Designing a nanobody against an acyl carrier protein

The target is the acyl carrier protein of Breoghania sp.

Target sequence: MTEYSDPIVIDEFRTLAASILHIETGTIDIDKPLNEAGMNSIEIIDFIRQVERRYNIQIQPEKLTDFTLAGIAAAVPASARG

Starting nanobody, numbered sequentially along the chain: QVQLVQSGGGLVQAGGSLRLSCAASVRASSHSIVGWYRQAPGKQRELVADIILGVPNIYADSGKGRFTISRDNAKNTVYLQMNRLKPEDTAVYYCHAIEIYDIYAEAWGQGTQVTVSS

In silico complex, binder last:
């Protein structure tokens, strides 16, 4: 099994990021750092807070290696994805 | 109340290195933003680098490739490693922290002079 993120989680993350950035969902590269996609540091934390609310979790900082959609999705525990 | 205590800095010859430290007095927060800013005489304060949740986020072009931001969670300390220093890096350096998740809190460090001689 590959270590790629769950496609359903990635699609939800694209929708959330597109809402924050006010752009179309299908244009977001999941491997692009969110600051390069146009999010400032406060918006990145807002994105993470909304993810935590959606999955009723607290993301463990040691699980984050970057601020890409793929990287944040990998930090969501498999048990929370349901 | 978060208090930030800076250390490091000083006088160094061009090409040299310095490491700045910014220690938080009361707690580590996994949701904080910590940034290093600098202000040269007659110029506006500018962002040098920031780190979110222990992960570096932004490096300003002026120091990209020469400066590294990092965090030691056990010590509640954020570092700015500055290599290959140039006279243009001469400035007062400030750390800045924002805590968002519990209660919004914002703090600035006291500033430390970095002087790079040619």
């Amino acid at each position: 099994m590959t270590e790629y993120s769950d496609p359903i989680v990635i699609d939800e993350f694209r929708t959330l990021a597109a809402s924050i950035l006010h752009i179309e969902t299908g244009t977001i590269d999941i491997d692009k750092p969110l600051n390069e996609a146009g999010m400032n540091s406060i918006e990145i934390i807002d994105f993470i807070r909304q993810v935590e609310r959606r999955y009723n979790i607290q993301i463990q900082p040691e699980k984050l290696t970057d601020f890409t959609l793929a990287g944040i999705a990998a930090a969501v525990p498999a048990s929370a994805r349901g | 109340q978060v208090q930030l205590v800076q250390s490091g800095g000083g006088l160094v010859q061009a090409g040299g290195s310095l490491r700045l430290s910014c220690a938080a007095s009361v707690r580590a927060s996994s949701h904080s933003i910590v940034g290093w800013y600098r202000q040269a005489p007659g110029k506006q304060r500018e962002l040098v680098a920031d780190i979110i949740l222990g992960v570096p986020n932004i490096y300003a072009d002026s120091g990209k490739g020469r400066f590294t931001i990092s965090r030691d969670n056990a010590k509640n300390t954020v570092y700015l490693q500055m290599n290959r220093l140039k006279p243009e890096d001469t400035a007062v350096y400030y750390c800045h922290a924002i805590e968002i998740y519990d209660i919004y809190a914002e703090a600035w460090g006291q500033g430390t002079q970095v002087t790079v001689s040619s």

All structures and outcomes here come from computational prediction, not from laboratory measurement.

Q: What do S32A in CDR1 and I100Y in CDR3 do to the starting nanobody?

A: They are expected to help, and this candidate becomes the working design. Ile100 meets only target Ile45, whereas Tyr100 also reaches target Arg49 and hydrogen-bonds to Glu52. Ala32 adds a light touch on target Ile45. Tyrosine plausibly suits this boundary between nonpolar and charged surface, though neither mutation is tested alone.

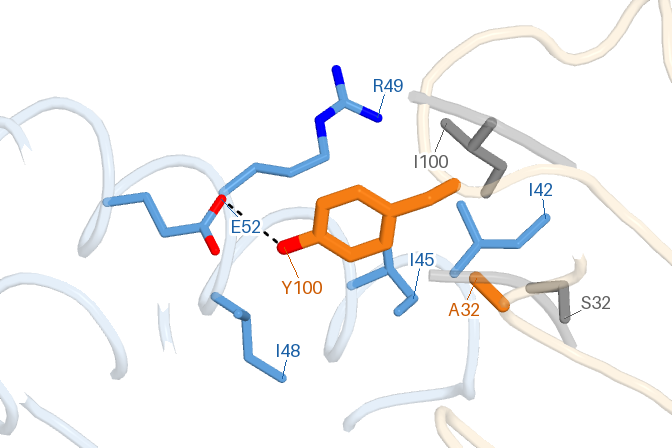
I100Y and S32A near target Ile45, Arg49 and Glu52, with old side chains gray, new ones orange and target residues blue. Each close-up shows one of several predicted models, with close polar atoms joined by dashes; some don't hold up in repeat predictions, and the text doesn't count them.

Q: How do I52V and P56M in CDR2 fare?

A: Predicted binding is weaker, so both are dropped. Met56 reaches target Asn35 and Phe67, but the shorter Val52 loses target Ile44 and Phe67. The binder shifts, and its Asn57 loses a hydrogen bond to target Ser41.

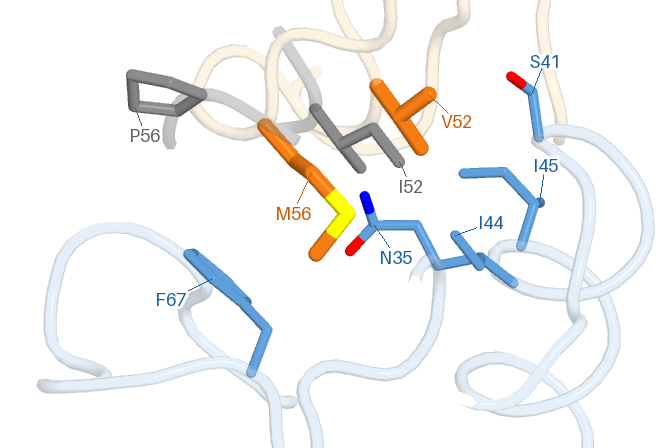
I52V and P56M beside target Asn35, Ile44 and Phe67.

Q: What follows from V55M, P56R, Y100K and Y101Q?

A: Computed binding goes down, and the working design stands. Arg56 gains a salt bridge to target Glu36, but Lys100 gives up tyrosine's contacts with target Ile45 and Glu52, which may outweigh that gain.

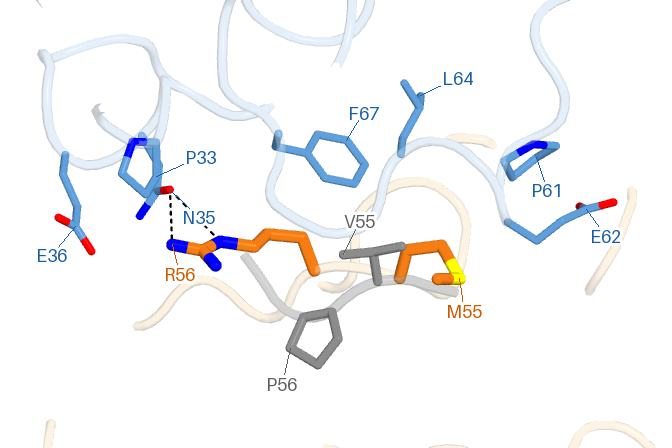
V55M and P56R near target Glu36, Pro61 and Phe67.

Q: What about A32N with N57K?

A: The pair is predicted to be very damaging and is discarded. Binder Ala32 grazes target Ile45 and binder Asn57 hydrogen-bonds to target Ser41, but the candidate cannot be placed reliably, so its new contacts are unknown.

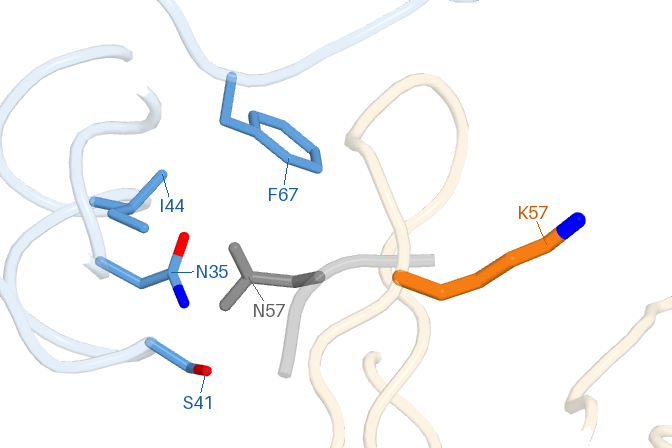
N57K laid onto the working design's pose, near target Ser41 and Phe67.

Q: How does a candidate with I58R and Y100W compare?

A: Its predicted binding is far weaker, so neither mutation stays. Arg58 trades contact with target Asn35 for a hydrogen bond to target Ser41. Trp100 lies against target Ile45 and Ile48 but loses Arg49 and Glu52, suggesting that an aromatic ring alone is not enough.

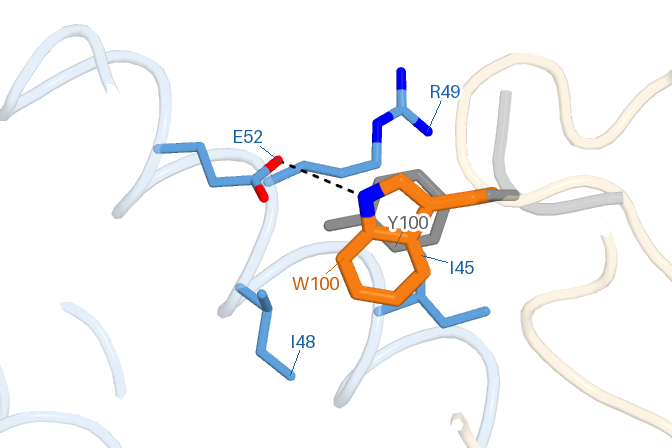
Y100W among target Ile45, Ile48, Arg49 and Glu52.

Q: What happens with I52V, V55R, P56L and E106T?

A: Computed binding goes up, and all four enter the working design. Arg55 keeps valine's contact with target Phe67, reaches Glu62 and hydrogen-bonds to the backbone of Leu64. Leu56 rests against target Asn35 and Phe67, and binder Leu53 gains target Pro61 and Phe67. Val52 loses some contact and Thr106 has no steady partner, so the benefit probably comes from positions 55 and 56, though no candidate isolates it.

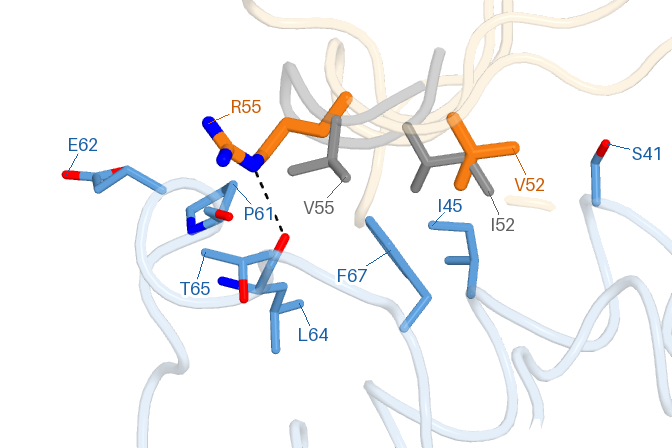
I52V and V55R near target Ile45, Glu62, Leu64 and Phe67.

Q: What is the effect of I33V and Y101E?

A: They are predicted to be tolerated, with about the same result, and are not kept. Val33 retains target Ser41 but loses Ile42 and Ile45, while Glu101, like the tyrosine before it, only brushes the target. The contacts do not explain why the lost packing costs so little.

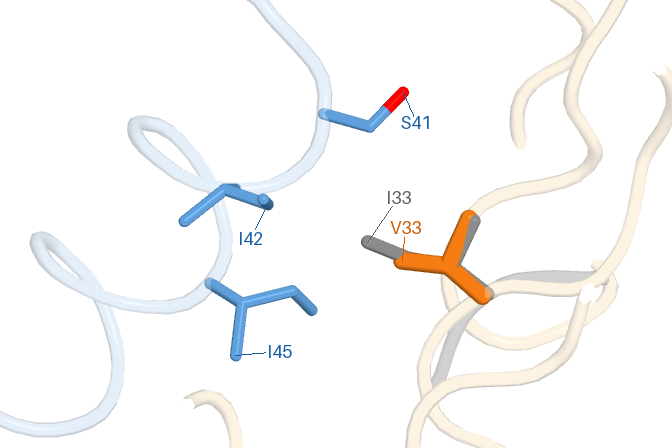
I33V beside target Ser41, Ile42 and Ile45.

Q: How do V52L, L53S, Y100F and Y101Q fare together?

A: They are expected to hurt greatly and are dropped. Ser53 loses leucine's contacts with target Ile45 and Phe67. Phe100, lacking a hydroxyl, loses the hydrogen bond to target Glu52. Either loss could matter, even though Leu52 reaches target Ile44 and Phe67.

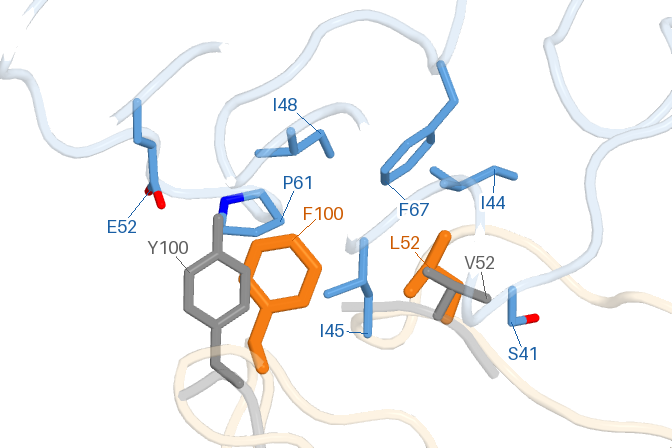
Y100F and V52L near target Ile45, Glu52 and Phe67.

Q: What comes of I33N, L56I, I58Q and I103Y?

A: Computed binding goes down sharply, leaving the working design unchanged. Tyr103 adds a hydrogen bond to target Asp46, but Asn33 loses target Ser41 and Ile42, Gln58 loses target Ser41, and Ile56 has no steady contact. One new polar bond seems poor compensation for that packing.

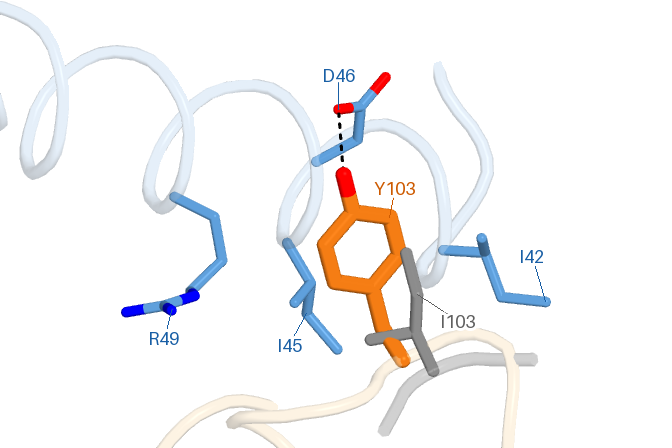
I103Y beside target Ile45, Asp46 and Arg49.

Q: What do D50T and R55W do?

A: Predicted binding is much weaker, and both are rejected. No dependable arrangement emerges. The mutations remove side chains that hydrogen-bond to target Ser41 and the Leu64 backbone, respectively, which may be the cause.

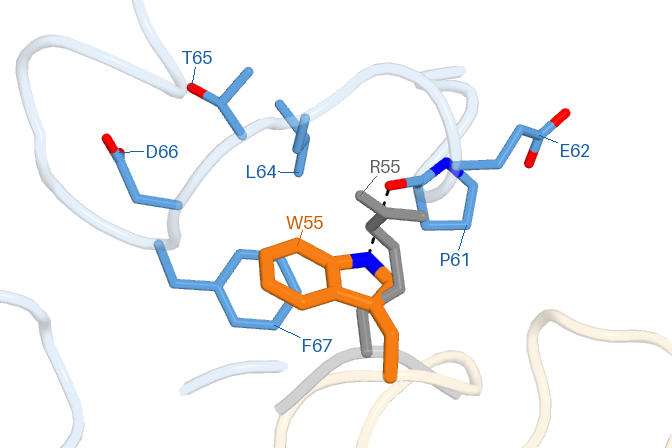
R55W near target Glu62, Leu64 and Phe67.

Q: And I58G with I103Q?

A: This pair is predicted to be very harmful and is not kept. Gly58 only skims target Asn35, where isoleucine covers both Asn35 and Ser41. Gln103 moves from target Ile45 to Arg49, and binder Ala32 also loses target Ile45. Reduced nonpolar packing is a likely reason.

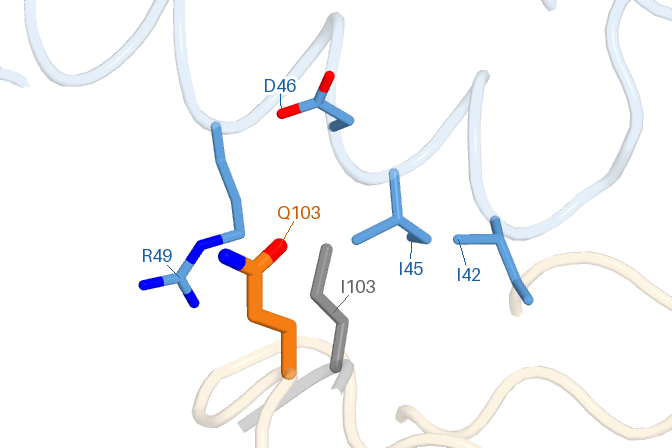
I103Q near target Ile45 and Arg49.

Q: How do L53H and I103P compare with the working design?

A: They are expected to hurt, so it stands. His53 gains a hydrogen bond to the backbone of target Ile59 but loses Pro61, and Pro103 leaves target Ile45 for Arg49. Binder Tyr100 also loses target Arg49. The new bond apparently fails to offset these changes.

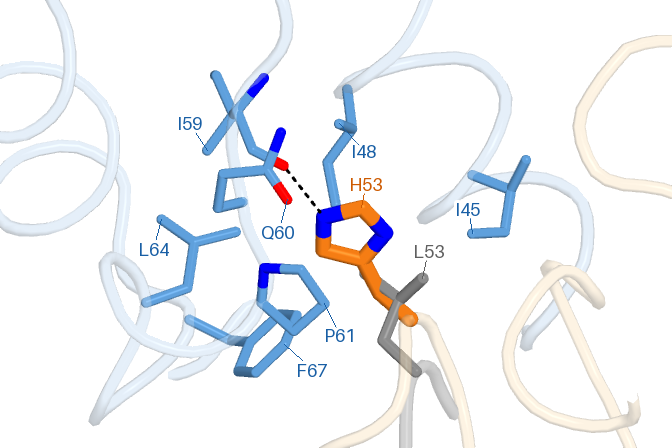
L53H among target Ile45, Ile48, Ile59 and Phe67.

Q: What results from L53F, L56V, I58D and Y100F?

A: Predicted binding is far weaker, and the candidate is set aside. Its placement is too uncertain to read contacts from. Removing the hydroxyl that bonds to target Glu52, or putting a charge in place of binder Ile58, could contribute.

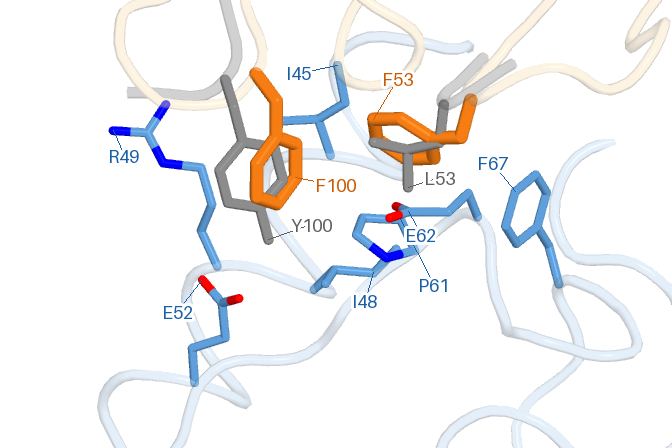
Y100F and L53F near target Ile45, Glu52 and Phe67.

Q: What about I33L, V52T, L56F and I103T?

A: Computed binding goes down steeply, so none carries forward. There is no trustworthy model of this complex. Binder Ile33, Val52 and Ile103 all touch target Ile45 in the working design, and polar threonines may suit that patch poorly.

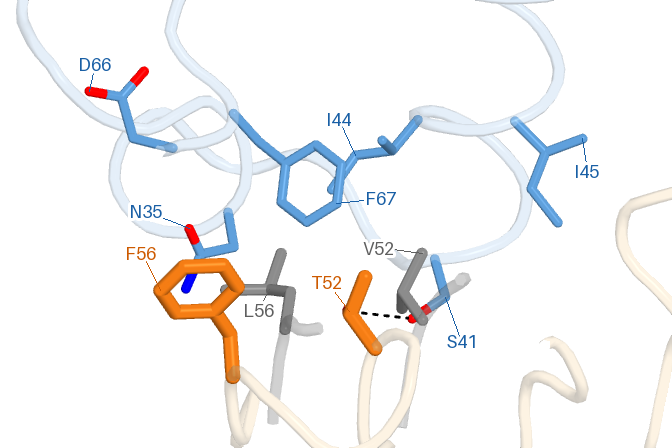
V52T and L56F near target Asn35, Ile45 and Phe67.

Q: How do I33G and L56Q fare?

A: They are predicted to be highly damaging and are dropped. The binder finds no clear position. Glycine removes the side chain facing target Ile42 and Ile45, and glutamine puts a polar group where leucine meets target Phe67, so both patches may suffer.

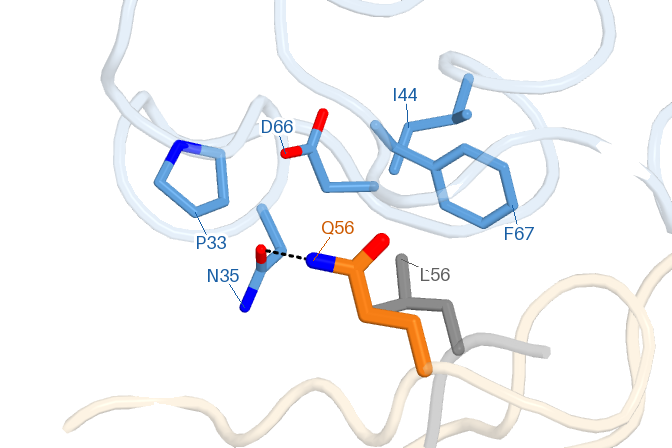
L56Q beside target Asn35 and Phe67.

Q: What happens with I33F, V52Y, L53W and I103K?

A: The set is expected to hurt badly and is rejected. The binder shifts, Trp53 and Lys103 make no steady contact, and Tyr100 loses its packing against target Arg49 and Glu52. Three added aromatic side chains may be too bulky for the earlier fit.

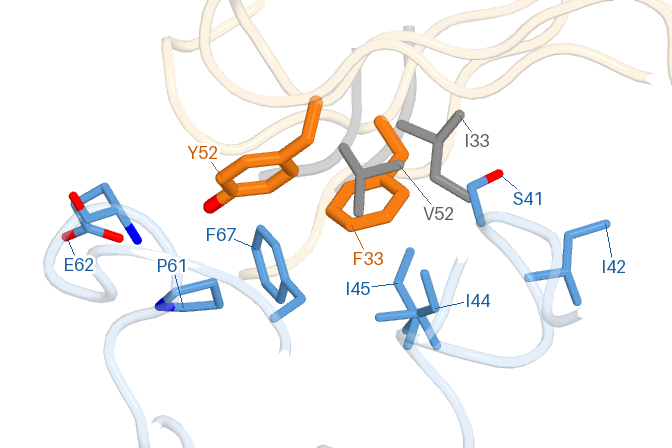
V52Y and I33F near target Ser41, Ile45 and Phe67.

Q: What is the effect of I33T, R55L, I58Q and I103Q?

A: Predicted binding is much weaker, and the working design stays. The glutamines hydrogen-bond to target Ser41 and Arg49, but Leu55 cannot bond to the target Leu64 backbone. Binder positions 32, 52 and 103 lose target Ile45, which Thr33 only grazes. Again, new polar contacts seem not to replace nonpolar cover.

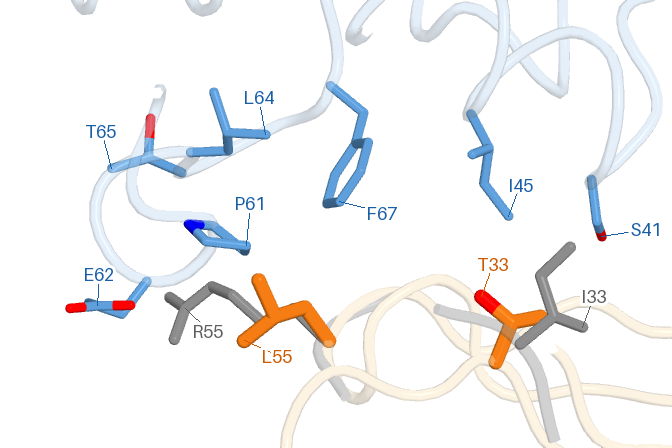
R55L and I33T near target Ile45, Leu64 and Phe67.

Q: What do R55K, L56G, Y100H and Y101P do?

A: They are predicted to be very harmful and are not adopted. Without a reliable placement, contacts cannot explain the result, though the side chains that hydrogen-bond to target Leu64 and Glu52 are both replaced.

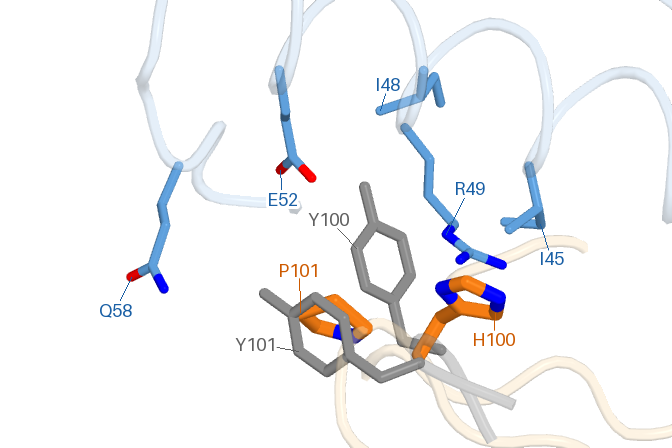
Y100H and Y101P laid onto the working design's pose, near target Arg49 and Glu52.

The best design overall is the sixth candidate, carrying S32A, I52V, V55R, L56 from P56L, I100Y and E106T. Its predicted binding is far stronger than the starting nanobody's, and its interface is modelled with moderate confidence.

Final sequence: QVQLVQSGGGLVQAGGSLRLSCAASVRASSHAIVGWYRQAPGKQRELVADIVLGRLNIYADSGKGRFTISRDNAKNTVYLQMNRLKPEDTAVYYCHAIEYYDIYATAWGQGTQVTVSS

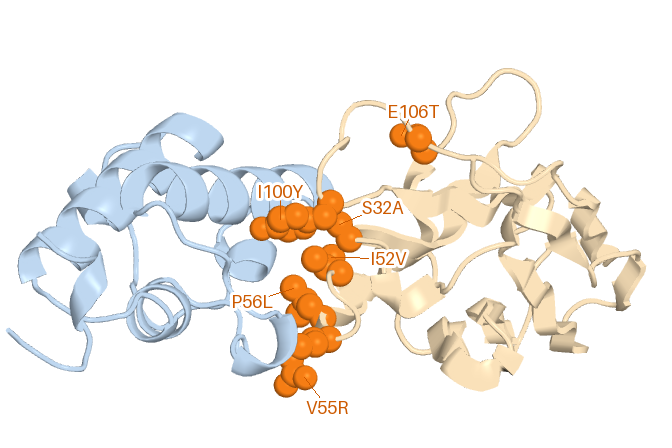
The final complex, with the target pale blue, the binder pale orange and side chains that differ from the start as orange spheres.

The predictions favor a binder that covers the target's nonpolar surface with small or medium aliphatic side chains. Binder Ala32, Ile33, Val52, Leu53 and Ile103 surround target Ile45, and binder Ile98 meets target Ile42. Binder Leu53 and Leu56 cover target Phe67, while binder Ile58 rests against target Asn35 and Ser41.

Around that core, they favor hydrogen bonds from binder Tyr100 to target Glu52, from binder Arg55 to the target Leu64 backbone, and from binder Asp50 to target Ser41. Valine at binder position 33 and glutamate at 101 appear tolerated together. Since every candidate combines mutations, these preferences are inferences, but the predictions argue against replacing Tyr100, crowding the core with aromatic rings, or exchanging its aliphatic side chains for glycine or polar ones.